# Side-chain replacements in a minibinder against an Azospirillum histidine kinase

A lone arginine in a loop stands out at the binding site of this Azospirillum histidine kinase, a surface otherwise formed by helices and strands. All structures and outcomes described here were predicted by a model, and none was measured.

Target sequence, possibly a single domain: MTPLDRKNGEHTMTDAQPTGAQPGLPSAADVRSLVARQKSALLAEEARKRKAAEEELKHQKEMFLHRTVTPDFVAHLTTRIGNAAANGEMQLLLGRFPSAWCSDGGRAINAREKDWPSTLQGFARDFYDFWERELKPRGFQMEVAIVDFPSGMPGDIGATLSWKEGDRA

Starting 82-residue minibinder: QEEIEELADYYFFGYMFFLEFLSVEEFDKLDQLYYKEKKAKPEEKEKYFKEFIRIMRKYFRKLRKKPGKYSDFAEYFLELFQ

Predicted starting complex, target first:
């Protein structure tokens, strides 16, 4: 028997040889080191995934800021409206985008200020102009609102197109 | 399962800007699968979701072969839904 552990004892009396009586048997310190390396590897993998998601979001923002409504988009939108209607829906979630992609960080939309459309940028601005020109006269309503509040801060803006009756204010 | 639905909504509706690499016909197929899954009995939802993912992976494998900024996103998606 070897008295192996003396972490906080002042009266440690053992000068015994290491206890390696079993070849290949790890020490408790070896096992703790393995656990530490595994935890470190898991944290590194999580950090890599988070960074990859952040870089993808930057890429999405650049595309969003430079995109416009195209005939191909309108054809896709027409298909989406048709499928929603065929399934009994009276509205369609067009998409979501971060509130940070508005010029004021989503403040005017969140506060329901009447000038909120002026804070839209990129594709959201161009789609708003398309809606006002082409869809609104055809009876489509559009609602724009903050749809989540992670950590109490405005998150995503959702844009919903509807064809319900009662579009008269 | 709820995480999977949130991810599909995220990529289908929030990133609809990626859909310009799909033809309207290809998109229509995915959109119809979305509604089938949405209306399906709980025990059948998984098969529609798996078919949706299988088709999405097919499209992203094609996109990965093209040079440009979309290839990194295609690789990210394919890794996520192995």

The binder's loop following helix 1 lay near target Met63 and Arg67, while helix 2 ran along the target helix carrying His76, Arg80 and Asn83. Each round was compared with the template, meaning the best design up to that point.

## Round 1: V24A

Binder Val24, in helix 2, rested against target Ala75 and His76. Replacing it with alanine was predicted to be very harmful. Ala24 held no lasting contact, the binder moved, and the backbone hydrogen bond from its Leu22 to target His76 disappeared. A methyl group was probably too small to seat this end of the helix.

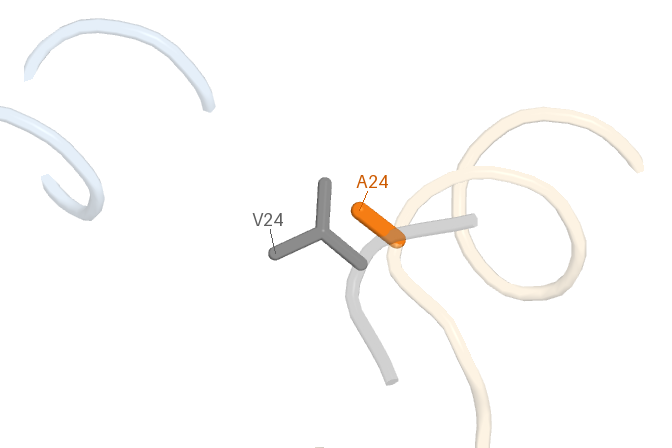
V24A, with the old binder overlaid on the new pose and no target residue near enough to draw; close-ups show old side chains in gray, new ones in orange and target residues in blue. These views use one predicted model apiece and draw its polar contacts as dashes; the text follows the consensus of the predictions, so the two can differ.

## Round 2: F17Y/F18L/E20D

In the binder loop, Phe17 touched target Phe64, Arg67 and Phe123, Phe18 touched Met63, and Glu20 formed a salt bridge with Arg67. Predicted binding was essentially unchanged. Tyr17 took over the Met63 contact as Leu18 lost it, and Asp20 kept the salt bridge, which may have limited the cost.

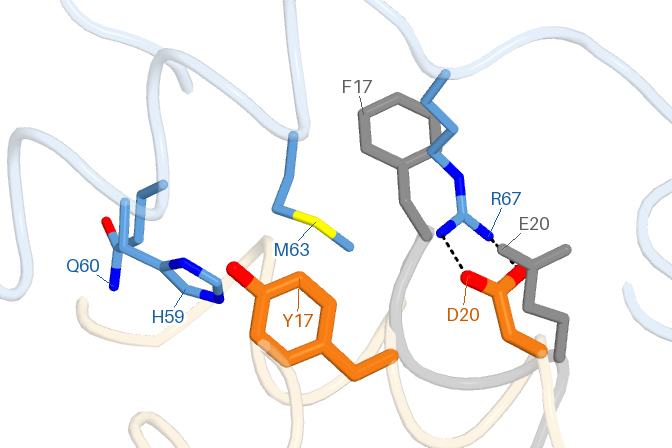
F17Y/E20D near target Met63 and Arg67, with the old binder overlaid on the new pose.

## Round 3: Y15Q

Tyr15, in the same binder loop, had no persistent target contact. The glutamine variant came out behind in the prediction. Gln15 only grazed target Arg67, and the binder repositioned, losing loop contacts with Met63 and His76. The aromatic ring may have helped to shape the loop.

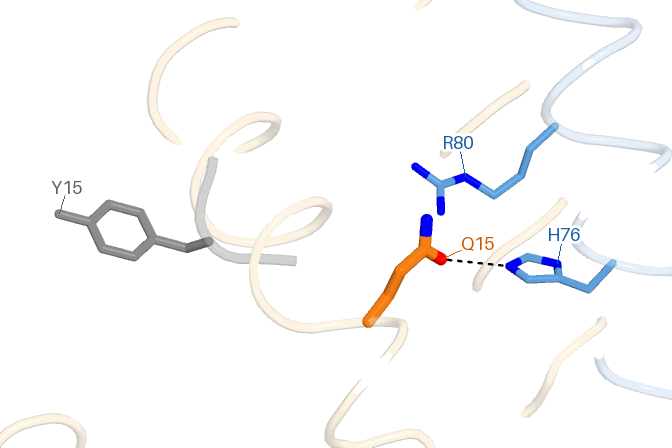
Y15Q near target His76 and Arg80, with the old binder overlaid on the new pose.

## Round 4: F17L

Binder Phe17 lay against target Phe64 and Phe123 and hydrogen-bonded through its backbone to Arg67. Leucine was predicted to be harmless. It met target Met63 in place of binder Phe18, suggesting that position 17 did not require an aromatic ring.

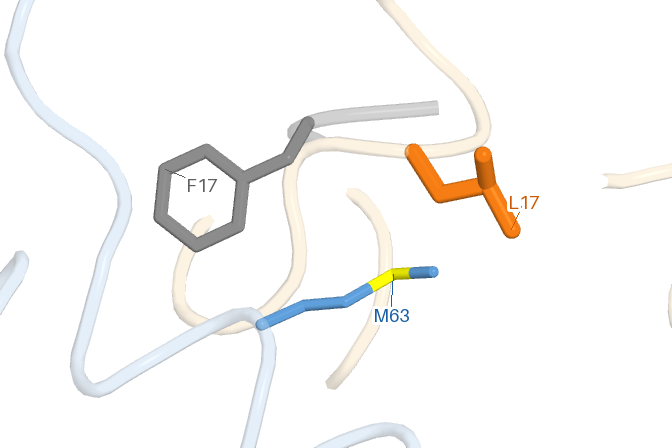
F17L beside target Met63, with the old binder overlaid on the new pose.

## Round 5: F17Q/F18L/E20G

These replacements removed the binder rings facing target Phe64, Phe123 and Met63, along with the carboxylate paired with Arg67. Predicted binding was reduced. The binder settled differently, with Gln17 skimming target Asp72, Phe73 and His76, Leu18 against Arg67, and Gly20 detached. Since Leu18 was tolerated in round 2, the polar glutamine or the lost salt bridge was the likelier cause.

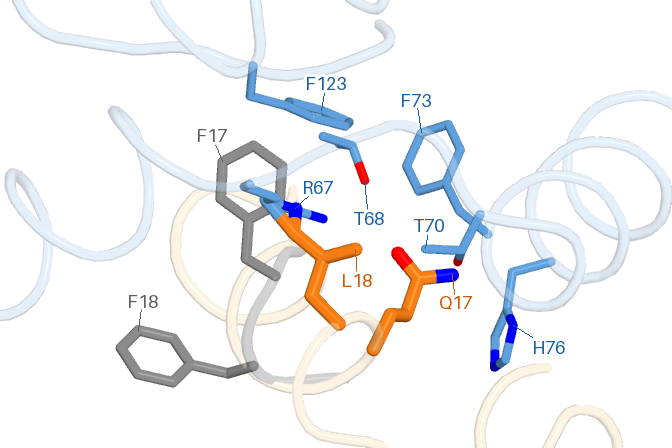
F17Q/F18L near target Arg67, Phe73 and His76, with the old binder overlaid on the new pose.

## Round 6: F17W/F27I/D28Y

Binder Phe17 faced target Phe64, Arg67 and Phe123. In helix 2, Phe27 covered target His76, Thr79 and Arg80, while Asp28 touched Thr79 and hydrogen-bonded to Asn83. The variant came out level in the prediction. Trp17 reached Met63, Ile27 retained His76 and Arg80, and Tyr28 leaned on Asn83. A new salt bridge from binder Asp31 to target Arg80 may have offset the lost hydrogen bond.

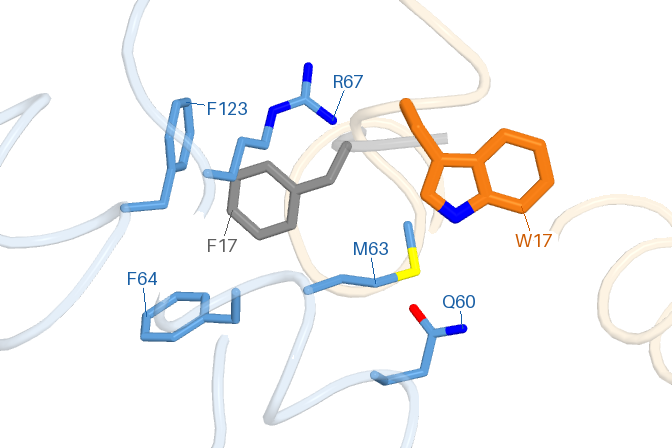
F17W among target Met63, Phe64, Arg67 and Phe123.

## Round 7: M16E/L22H/Q32V

Binder Met16 contacted target Phe73 and Arg80, the Leu22 backbone bonded to His76, and Gln32 brushed Asn83. The combination was predicted to be harmful. Val32 stayed marginal, Glu16 and His22 were disengaged, and binder Phe17 moved toward target Phe73 and Leu94 in an altered pose. Making two hydrophobic loop residues polar plausibly unsettled the loop, although neither was tested alone.

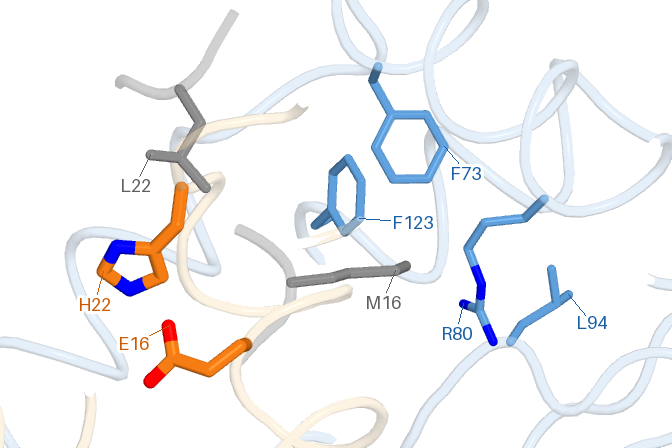
M16E/L22H with target Phe73, Arg80, Leu94 and Phe123.

## Round 8: F18Y

Binder Phe18 sat against target Met63. With a hydroxyl added to its ring, predicted binding was improved, and the variant became the template. Tyr18 had no stable target contact, while binder Lys39 gained a hydrogen bond to target Asn87. That bond had also appeared in round 6 without benefit, so the contacts did not explain the gain.

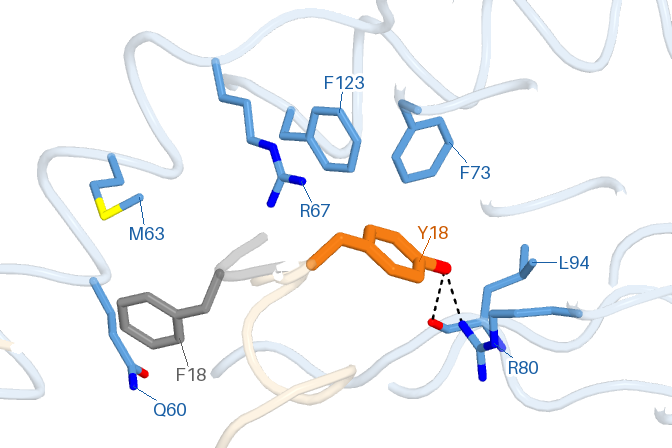
F18Y with target Gln60, Met63 and Arg67.

## Round 9: F27S/D31Y/Q32Y

Along binder helix 2, Phe27 met target His76 and Arg80, Asp31 hydrogen-bonded to Asn83, and Gln32 lightly touched Asn83. This variant fell far behind in the prediction. It could not be placed reliably on the target, so no new contacts could be assigned. Lost hydrophobic surface at 27 or added bulk near Asn83 could have been responsible.

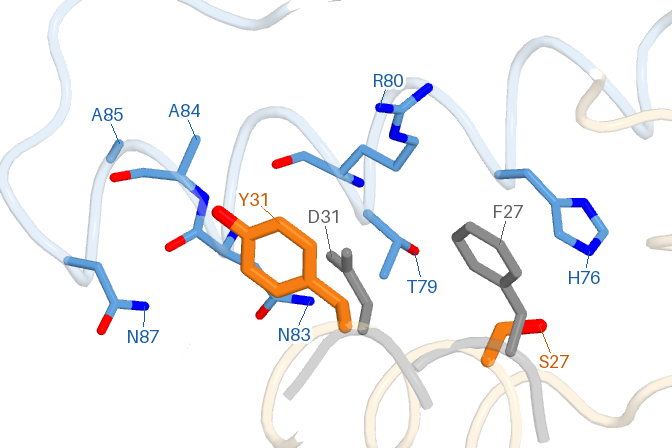
D31Y/F27S overlaid on the earlier design's pose, near target His76, Arg80 and Asn83.

## Round 10: Y15A/Y18L/A74I

Binder Tyr15 now contacted target Gln60, whereas Tyr18 and helix 4's Ala74 had no regular partner. Predicted binding was sharply reduced. None of the new side chains engaged the target. The result agreed with round 3 in suggesting a need for Tyr15, but removing Tyr18 or enlarging residue 74 may also have contributed.

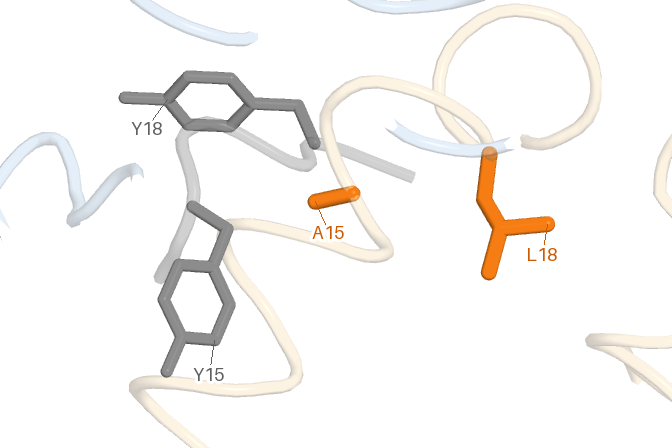
Y15A/Y18L, with the old binder overlaid on the new pose and no target residue within drawing range.

## Round 11: Y11E

Tyr11, in binder helix 1, made only glancing contact with target Gln60. Glutamate was predicted to be harmless. It touched Gln60 just as lightly, and this apparently peripheral position accepted a charge, although binder Phe17 lost contact with target Met63.

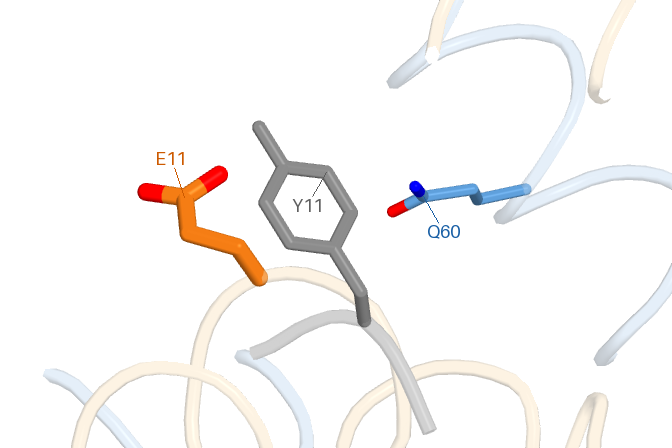
Y11E beside target Gln60.

## Round 12: D31Y

Binder Asp31 nestled against target Asn83 and hydrogen-bonded to it. Tyrosine alone was predicted to be severely harmful. No dependable binding pose emerged, so this replacement was sufficient to account for round 9. A large ring probably could not fit where the short carboxylate had bonded.

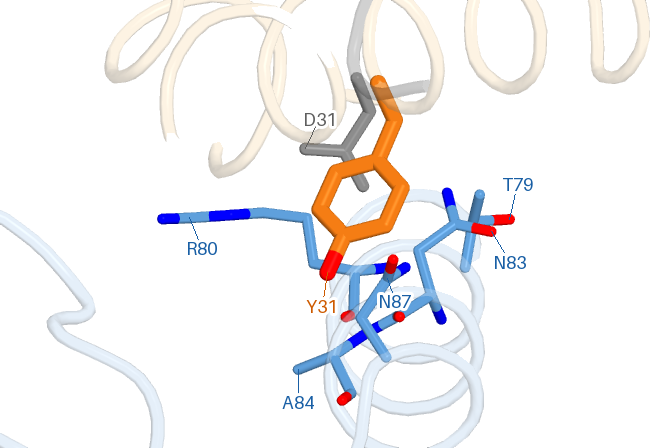
D31Y overlaid on the earlier design's pose, near target Arg80, Asn83 and Asn87.

## Round 13: S23P/D28N/F73H

Binder Ser23, just before helix 2, grazed target His76, and Asp28 engaged Thr79 and Asn83. Binder Phe73, in helix 4, lay against target Glu56. The variant came out ahead in the prediction and became the template.

Pro23 and Asn28 preserved the earlier contacts, and His73 added a hydrogen bond to Glu56. Binder Asp9, Tyr10 and Phe13 gained contacts with the target strand at Arg96 and Phe97. Histidine may suit an acidic neighbor better than phenylalanine does, and proline may stiffen the start of the helix, but neither effect was isolated.

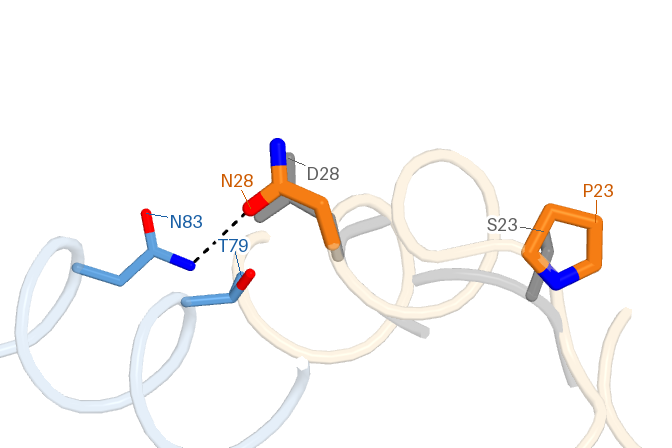
D28N/S23P with target Thr79 and Asn83.

## Round 14: D9Y/F13I/F27T

In binder helix 1, Asp9 touched target Leu93 and paired backbones with Arg96, while Phe13 lay among Leu94, Gly95, Phe97, Phe123 and Ala159. Binder Phe27 spanned target His76, Thr79 and Arg80. Together the replacements were predicted to be harmful. Tyr9 lost the strand, Ile13 only skimmed Gln60 and Arg96, and Thr27 gave up Thr79. Withdrawing the ring from the hydrophobic patch was a likely, though unisolated, cause.

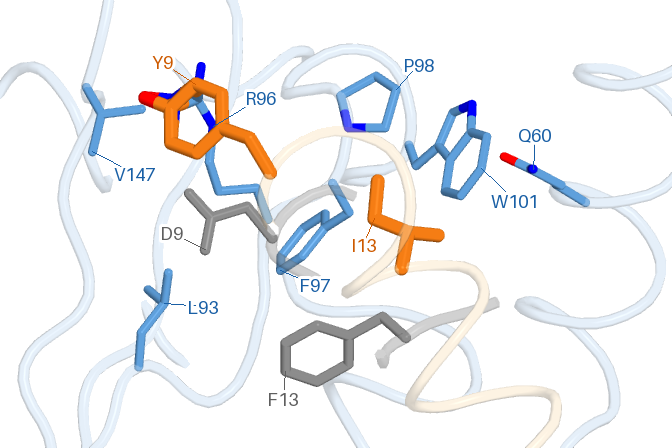
F13I/D9Y near target Gln60, Leu93, Arg96 and Phe97.

## Round 15: M16L/F17P/R57K

Binder Met16 brushed target Arg67, Phe17 rested on it, and Arg57 in helix 3 had no consistent target contact. Predicted binding was improved, and all three replacements were carried forward. In a rearranged pose, Leu16 touched target Gln60 and bonded through its backbone to Arg67, while Pro17 met Met63 and Arg67. Lys57 remained unengaged. Proline may have fixed a favorable loop shape, though its share of the gain was unknown.

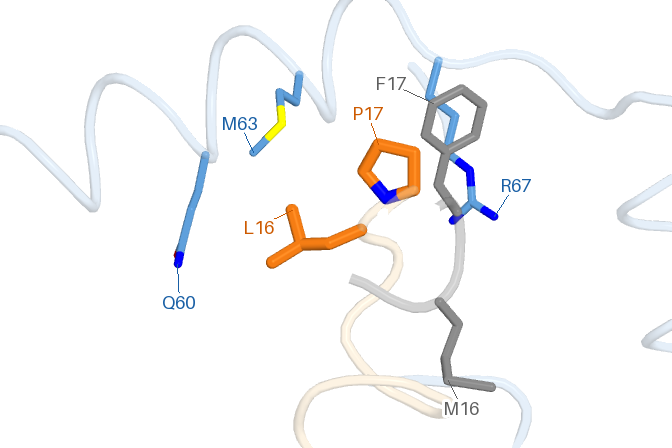
F17P/M16L with target Gln60, Met63 and Arg67.

## Round 16: L33A/Y70H/F77H

Binder Leu33 in helix 2 and Phe77 in helix 4 had no sustained target contacts, and Tyr70 only grazed target Met63. The variant came out far behind in the prediction. Ala33 and His70 stayed off the target, although His77 hydrogen-bonded to Glu56. The interface contacts did not account for the loss, which may have reflected weaker hydrophobic packing within the binder.

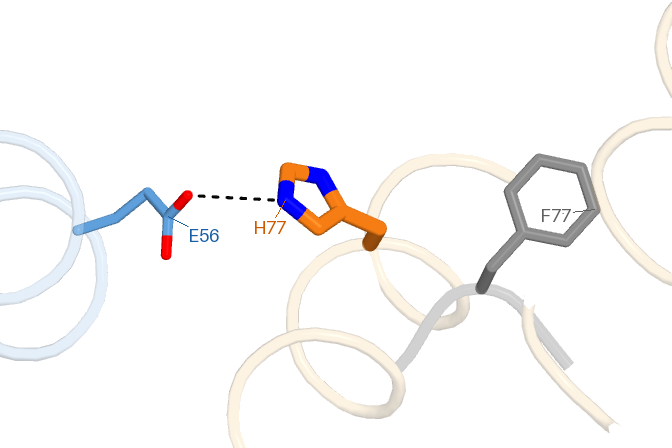
F77H beside target Glu56.

## What the target wants from a binder

The best design came from round 15 and carried M16L/F17P/F18Y/S23P/D28N/R57K/F73H. It was far ahead of the start in predicted binding, with a confidently modelled interface.

Final sequence: QEEIEELADYYFFGYLPYLEFLPVEEFNKLDQLYYKEKKAKPEEKEKYFKEFIRIMKKYFRKLRKKPGKYSDHAEYFLELFQ

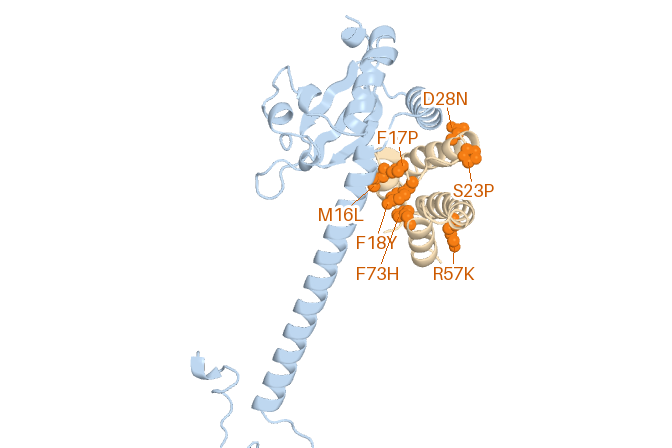
The final complex, with the target in pale blue, the binder in pale orange and side chains that differ from the start as orange spheres.

Along binder helix 2, the predictions favored valine over alanine at 24, beside target Ala75, and a sizable hydrophobic residue at 27, over His76 and Arg80. They also favored short polar side chains at 28 and 31 that hydrogen-bond to target Asn83, although 28 tolerated tyrosine. Binder Tyr35 and Lys39 extended this face to target Asn87.

In helix 1 and the following loop, the favored design kept aromatic residues at 13 and 15. Binder Phe13 ended against target Arg80 and Leu93, with Tyr15 among Phe64, Phe97 and Phe123. Nonpolar Leu16 and Pro17, followed by Tyr18, covered target Gln60, Met63 and Arg67. Position 17 accepted several hydrophobic shapes, and position 11 accepted a charge.

The clearest replacements to avoid, each predicted to be harmful alone, were V24A, Y15Q and D31Y. On weaker evidence from combined replacements, the predictions also disfavored polar side chains at 16, 17, 22 and 27, and the removal of hydrophobic residues that may support the binder's own fold.